Side-chain swaps in a nanobody against holo-[acyl-carrier-protein] synthase

The nanobody covers a patch of helices and a connecting loop on bacterial holo-[acyl-carrier-protein] synthase, where leucines lie among glutamates and arginines. All structures and binding effects described here come from computer predictions of the interface, not from measurement.

Target sequence: MIIGTGIDLVDIPRFERTLERTPRLLQRLFAPSERTLRLASLAARYAAKEALIKALGGSDGVHWTEIEIASEPSGRPVFVLSGSTAAVVAERGITSLHLSMSHDAGLATAFVVAEGAPL

Starting nanobody: QVQLVESGGGLVQPGGSLRLSCAASGFTFKDYIMTWVRQAPGKGPEWIATIFWRGKTDYADSTKGRFTISRDNAKNTLYLQMTSLKPEDTALYYCARGQNTDLDDDNSPYRGPGTQVTVSS

Co-folded model of the target and the binder:
């Protein structure tokens, strides 16, 4: 059963300017392994994290650096959650998260589907 | 393939200056945040400075005011201008792709082999 969905769209040039104005924001939003990625990939991951929060219906107990995105061998993105964020997802009855990401034409986007058993 | 090659190290007297260069190839240099790190003998890596895509900078307290990070995106080159050098600045200096402020080299997929800086009389 679908418990929630989320979508987000990011203007990559505006995202770049935001991070440059507040350099320590990069560390608040991204895990250490993510901070080595190119700008467009960072923007897509920002969109993915926003989309996840929307699919959860709120950010209570969610920490951005606990939301990591890995690649399957096929290149498909998957969430890897830790800490209190993993606990929040489990407490909401979510058993599966599905993620799609894309970037083109100066935009990055992500779509998230949360599946599980209703509480 | 990604390459980072540092140059400009050497032996210098205390109070001296050096300019380090890091030549980048195999990736779109302007799309990445870049970092300088140093490692003294028998010590762990120490973050020095990070530079963002269009030149915003962040510095470690130990080198702030003496060291200047810069980049030339047209030449795919990262720089570190060092002044007022001290014996404690003796280290291997290397550049890395991305922001590595936690000093865990296992989380930095690409770094150069480094250039040695020795500050001694």
């Amino acid at each position: 059963m679908i418990i929630g969905t989320g979508i987000d769209l990011v203007d990559i040039p505006r995202f770049e300017r935001t991070l440059e104005r507040t350099p320590r924001l990069l560390q608040r939003l991204f895990a250490p392994s993510e901070r080595t990625l190119r700008l467009a990939s960072l923007a897509a991951r920002y969109a993915a994290k926003e989309a996840l929060i929307k699919a959860l219906g709120g950010s209570d107990g969610v920490h951005w650096t606990e939301i990591e995105i890995a690649s399957e061998p096929s290149g498909r993105p998957v969430f890897v959650l830790s800490g209190s964020t993993a606990a929040v997802v489990a407490e909401r009855g979510i058993t599966s998260l599905h993620l799609s990401m894309s970037h083109d034409a100066g935009l990055a986007t992500a779509f998230v589907v949360a599946e599980g058993a209703p509480l | 393939q990604v390459q980072l090659v540092e140059s400009g190290g050497g032996l210098v007297q205390p109070g001296g200056s050096l300019r380090l260069s890091c030549a980048a190839s195999g990736f779109t240099f302007k799309d990445y945040i870049m970092t300088w790190v140093r490692q003294a003998p028998g010590k762990g890596p120490e973050w020095i400075a990070t530079i963002f895509w269009r030149g915003k900078t962040d510095y470690a307290d130990s080198t702030k005011g003496r060291f200047t990070i810069s980049r030339d995106n047209a030449k795919n080159t990262l720089y570190l201008q060092m002044t007022s050098l001290k014996p404690e600045d003796t280290a291997l200096y290397y550049c890395a792709r991305g922001q590595n402020t936690d000093l865990d080299d296992d989380n930095s997929p690409y770094r150069g082999p480094g250039t040695q800086v020795t500050v001694s009389s």

Residues are numbered sequentially along each chain, not by an antibody scheme. At the start, the binder's CDR1 lies along target residues Thr36 to Leu39, CDR2 mainly covers the stretch from Glu16 to Arg24, and CDR3 reaches Leu26 and Thr36. Each round alters the parent sequence, the best nanobody so far, and is compared with it.

Round 1 tests Tyr32Trp + Ile33Trp, and the variant is expected to be a much weaker binder. In the parent's CDR1, Tyr32 rests against target Thr36, Leu37 and Arg38, while Ile33 grazes target Leu26. The variant has no reliable placement. Two indole rings may crowd this surface, but neither swap can be blamed individually.

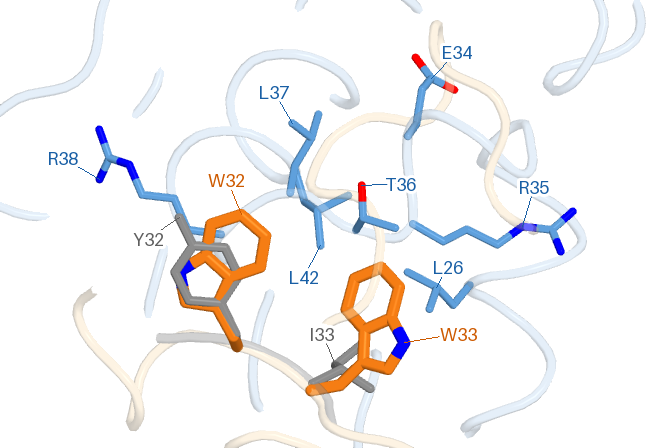
Tyr32Trp + Ile33Trp overlaid on the parent's pose near target Leu26, Thr36, Leu37 and Arg38, with old side chains gray, new ones orange and target residues blue. These views use one predicted model apiece and draw its polar contacts as dashes; only those that persist from model to model count as bonds in the text.

In round 2, Tyr32Glu is also expected to give a much weaker binder. The ring that lies against target Thr36 to Arg38 is removed, and no dependable complex emerges. Although target Arg38 offers a positive charge, a carboxylate seems a poor substitute for tyrosine's packing.

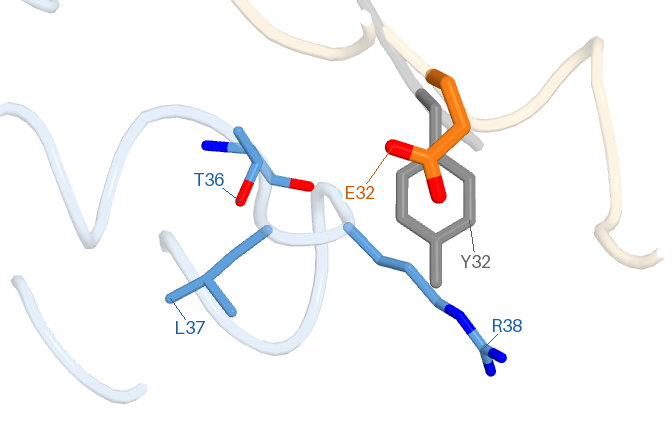
Tyr32Glu beside target Thr36, Leu37 and Arg38.

Round 3 combines Asp31Phe + Trp53Tyr, with far weaker binding predicted. Binder Asp31 makes a backbone-to-backbone hydrogen bond with target Leu39, and Trp53 in CDR2 spans target Glu16, Leu19, Glu20, Leu39 and Leu42. A smaller ring may cover those leucines less well, but the variant's position is uncertain and the two effects cannot be separated.

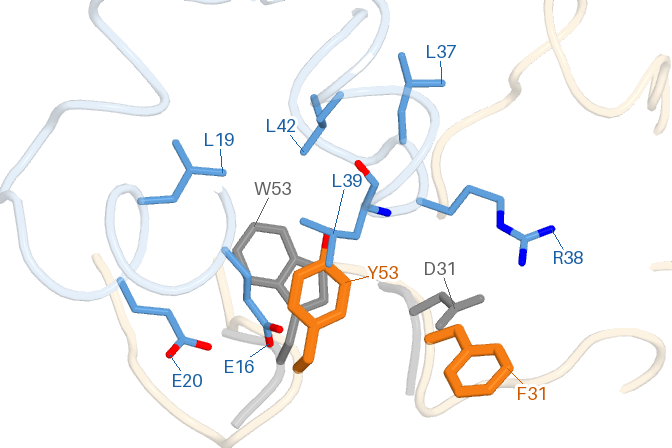
Asp31Phe + Trp53Tyr with target Glu16, Leu19, Glu20, Leu39 and Leu42.

Phe52Tyr, in round 4, is expected to make a weaker binder. Phe52 in CDR2 touches target Glu20 and Pro23, whereas tyrosine keeps only Glu20. The hydroxyl may sit poorly by the nonpolar proline, and a new hydrogen bond from binder Arg97 to the backbone of target Thr36 does not make up the difference.

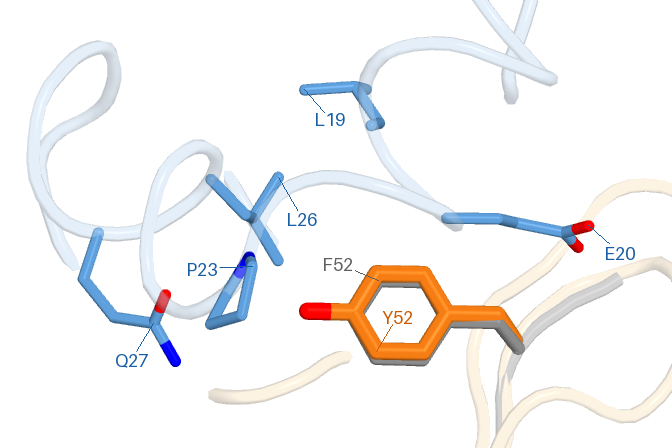
Phe52Tyr near target Leu19, Glu20, Pro23 and Leu26.

Round 5 introduces Gln99Val in CDR3, and a weaker binder is expected. Valine keeps glutamine's contact with target Leu26 and adds a main-chain hydrogen bond with target Arg35, so the contacts do not explain the decline.

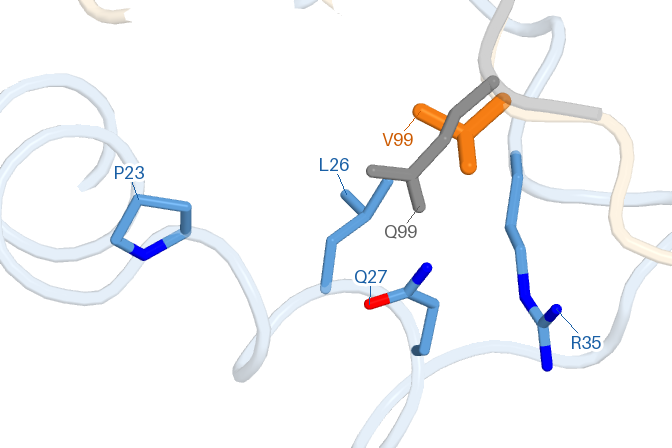
Gln99Val facing target Leu26, Gln27 and Arg35.

The round 6 variant, Thr57Ala + Gln99Tyr, is expected to be a stronger binder and becomes the parent sequence. Binder Tyr99 retains target Leu26, reaches Gln27 with both packing and a hydrogen bond, and pairs its backbone with that of Arg35. Binder Phe52 also picks up target Leu19. Position 57 in CDR2 has no stable target contact before or after, which points toward the tyrosine, although neither swap is tested alone.

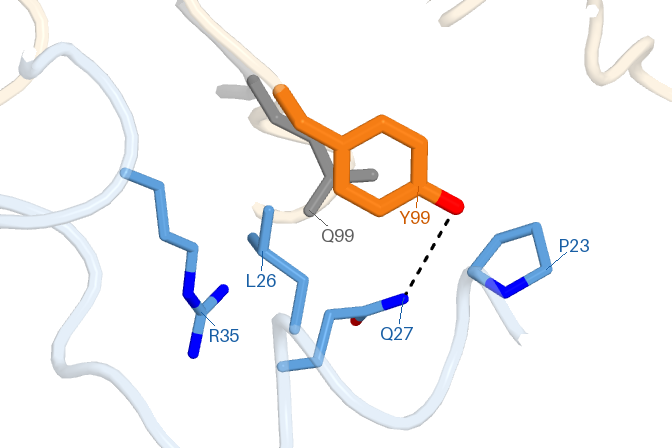
Gln99Tyr facing target Leu26, Gln27 and Arg35.

With Tyr99Phe in round 7, predicted binding is weaker. The ring still lies against target Leu26 and Gln27 and the backbone bond to Arg35 remains, but the hydrogen bond to Gln27 disappears. This suggests that an aromatic ring here benefits from a hydroxyl.

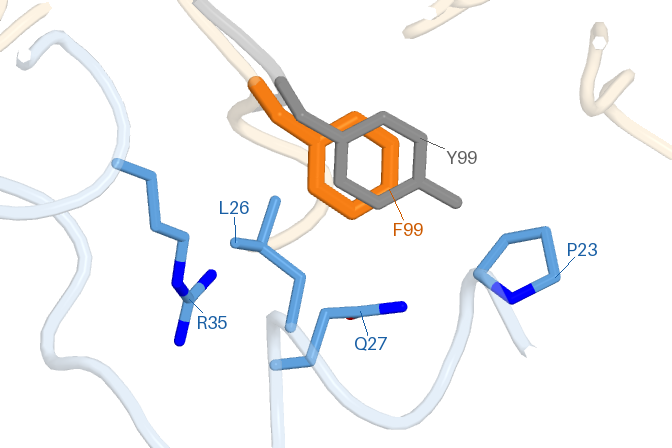
Tyr99Phe beside target Leu26, Gln27 and Arg35.

Round 8 makes the swap Lys56Ser, which is expected to yield a stronger binder and is carried forward. Lysine at this CDR2 position simply leans on target Glu20. Serine keeps that contact and adds hydrogen bonds involving the backbone and side chain of the glutamate. A short polar residue appears to fit here better than a long one of complementary charge.

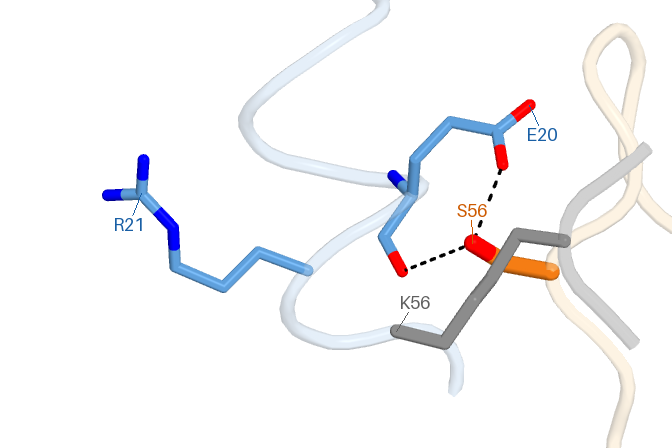
Lys56Ser beside target Glu20 and Arg21.

Gly98Gln follows in round 9, and the expectation is a much weaker binder. Either residue at this CDR3 position only brushes target Arg35 and Thr36. The losses lie elsewhere: binder Ile33 leaves target Leu26, binder Trp53 leaves target Leu42, and binder Tyr99 loses its hydrogen bond to target Gln27. Glycine may allow a loop shape that seats the wider interface.

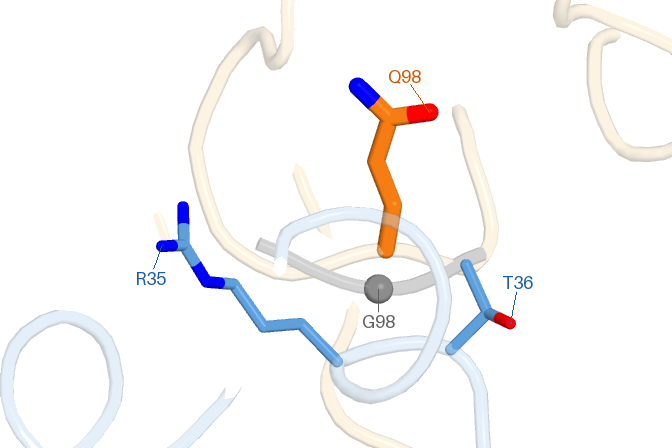
Gly98Gln next to target Arg35 and Thr36.

Round 10 pairs Tyr32Asp + Ser56Asn, giving what is expected to be a far weaker binder. The nanobody adopts a different pose. Its residue 32 trades packing along target Thr36 to Arg38 for a salt bridge with Arg21, and its residue 56 abandons target Glu20 to touch and hydrogen-bond Glu50. These new polar contacts apparently cannot replace the original arrangement.

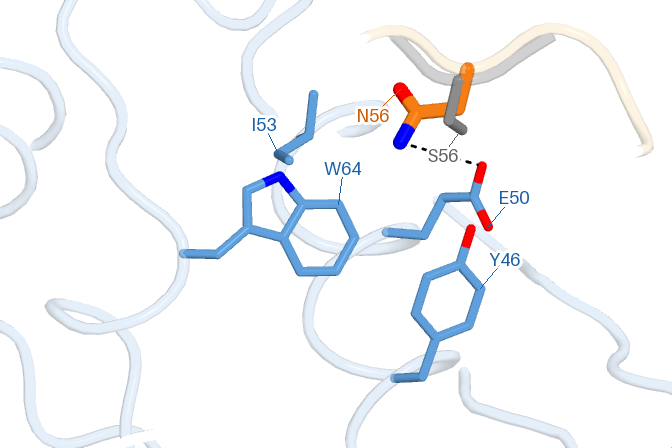
Ser56Asn, with the parent overlaid on the variant's pose, near target Tyr46, Glu50, Ile53 and Trp64.

For Arg54Asn in round 11, much weaker binding is predicted. Arg54 in CDR2 lies against target Glu16 and forms a salt bridge with it, while its backbone bonds to target Glu20. With the shorter, neutral asparagine, the nanobody cannot be placed reliably, which suggests that the charge pair helps anchor the loop.

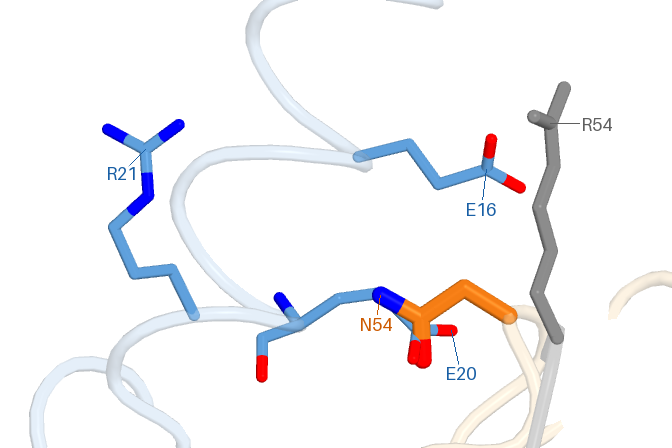
Arg54Asn overlaid on the parent's pose near target Glu16, Glu20 and Arg21.

Round 12 tries Tyr99Leu, which is expected to bind about as well as the parent sequence and is not adopted. Leucine contacts target Leu26 and Gln27 and bonds to the Arg35 backbone, but lacks tyrosine's hydrogen bond to Gln27. That bond therefore seems dispensable for some side chains. Phenylalanine makes the same contacts and fares worse, a difference left unexplained.

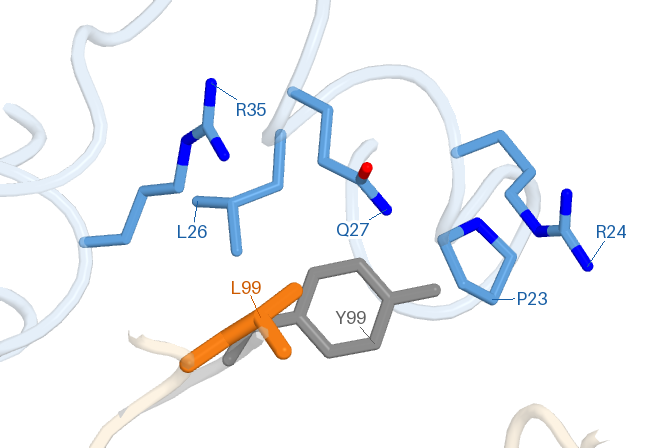
Tyr99Leu among target Pro23, Leu26, Gln27 and Arg35.

Tyr99Val, in round 13, is expected to produce a weaker binder. Valine holds target Leu26 and bonds to the Arg35 backbone but loses Gln27 entirely. Set beside leucine, it appears too short to span this patch.

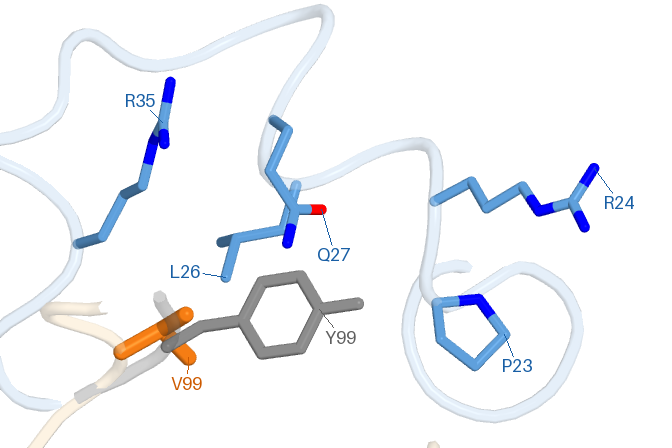
Tyr99Val among target Pro23, Leu26, Gln27 and Arg35.

Round 14 brings Asn100Val, expected to be a stronger binder and kept as the new parent sequence. This CDR3 residue exchanges glancing contact with target Gln27 and Arg35 for equally light contact with Thr36. Such marginal contacts do not account for the gain.

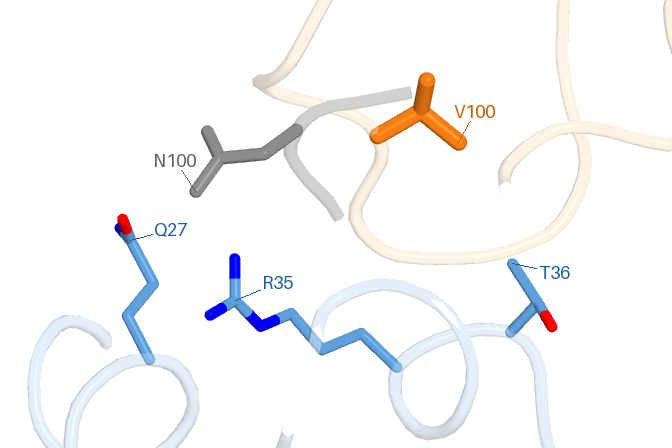
Asn100Val near target Gln27, Arg35 and Thr36.

In round 15, Trp53Ser weakens predicted binding. Serine hydrogen-bonds to target Glu16 but gives up the indole's coverage of Leu19, Leu39 and Leu42, and binder residues 53, 54 and 56 lose hydrogen bonds to target Glu20. Binder Ile33, Phe52 and Asp58 gain contact with target Leu39, Glu20 and Pro23, respectively, which may cushion the loss.

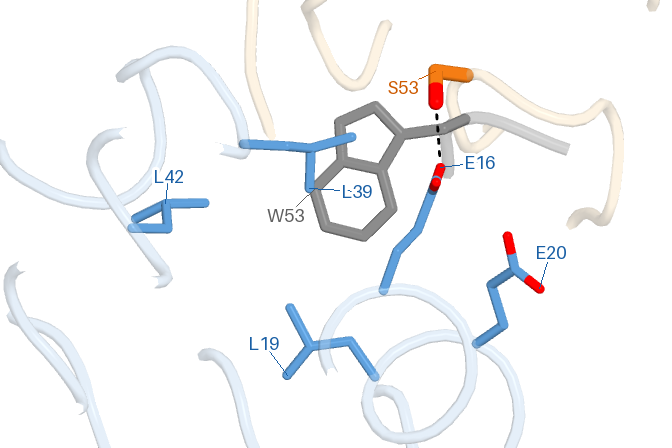
Trp53Ser with target Glu16, Leu19, Glu20, Leu39 and Leu42.

Round 16 tests Gly55Arg, and expected binding is essentially unchanged, so glycine stays. In CDR2, glycine skims target Glu20, whereas arginine bonds to it through the binder's backbone. No salt bridge forms, which may be why the added charge brings no benefit.

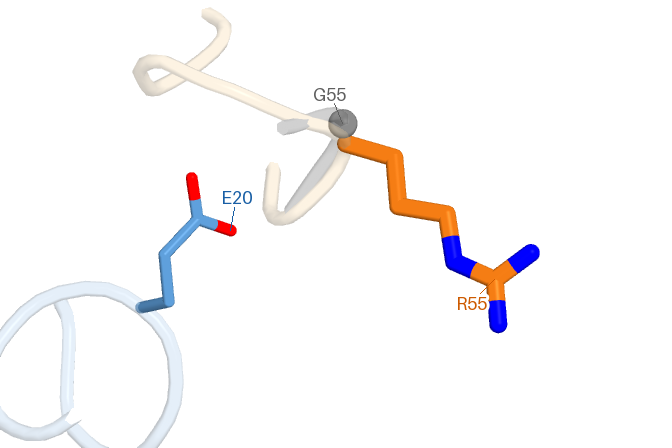
Gly55Arg beside target Glu20.

From Arg54Asp + Val100Tyr in round 17, a much weaker binder is expected. An acid replaces the arginine paired with target Glu16, a large ring replaces the valine bordering target Thr36, and no trustworthy pose results. Repulsion from the target's glutamates is plausible, and round 11 also points to position 54, but the tyrosine may contribute.

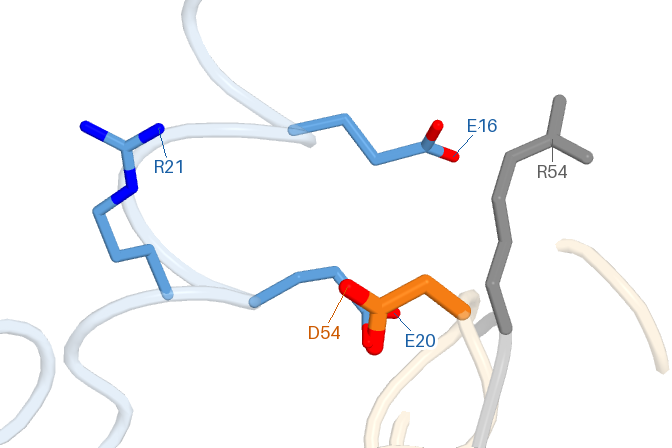
Arg54Asp overlaid on the parent's pose near target Glu16, Glu20 and Arg21.

The round 18 swap, Gly98Tyr, is expected to make a far weaker binder. Glycine has only faint contact with target Arg35 and Thr36, yet the tyrosine variant finds no convincing placement. As with glutamine, a sizeable side chain here probably crowds or reshapes CDR3.

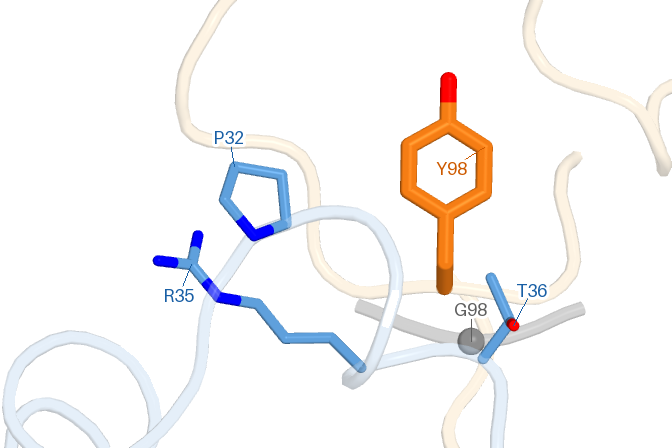
Gly98Tyr near target Pro32, Arg35 and Thr36.

The best design overall is the round 14 sequence, carrying Lys56Ser + Thr57Ala + Gln99Tyr + Asn100Val. It is expected to be a much stronger binder than the starting nanobody, and its interface is predicted with confidence.

Final nanobody: QVQLVESGGGLVQPGGSLRLSCAASGFTFKDYIMTWVRQAPGKGPEWIATIFWRGSADYADSTKGRFTISRDNAKNTLYLQMTSLKPEDTALYYCARGYVTDLDDDNSPYRGPGTQVTVSS

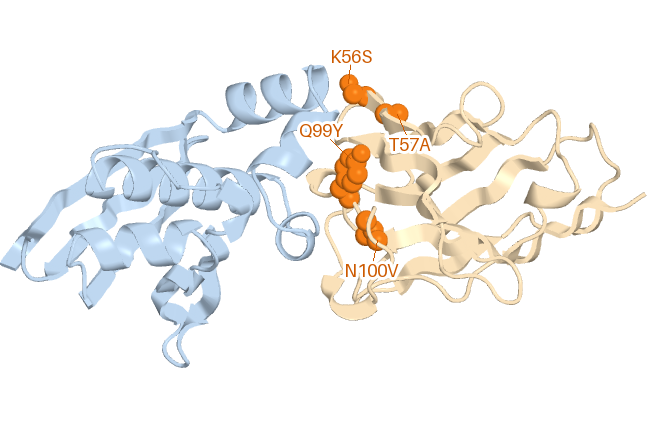
The whole final complex, with the target pale blue, the binder pale orange and side chains that differ from the start shown as orange spheres.

Against this target, the predictions favor a binder that covers the leucines and makes polar bonds to the neighboring glutamates. CDR2 carries much of that interface. It does best with tryptophan at 53 across target Leu19, Leu39 and Leu42, a nonpolar ring at 52 against target Leu19, Pro23 and Leu26, arginine at 54 paired with target Glu16, and a small hydrogen-bonding serine at 56 beside target Glu20. In CDR1, the favored arrangement keeps tyrosine at 32 against target Leu37 and Arg38, and the backbone bond from residue 31 to target Leu39. In CDR3, it has tyrosine or leucine at 99 spanning target Leu26 and Gln27, flanked by glycine at 98 and valine at 100.

The predictions disfavor an acid at binder position 32, a ring hydroxyl at 52, a smaller residue at 53, loss of the positive charge at 54, bulk at 98, and valine or phenylalanine at 99. They also argue against treating a lightly contacting residue as free to change, since swaps at binder positions 98 and 100 both shift expected binding.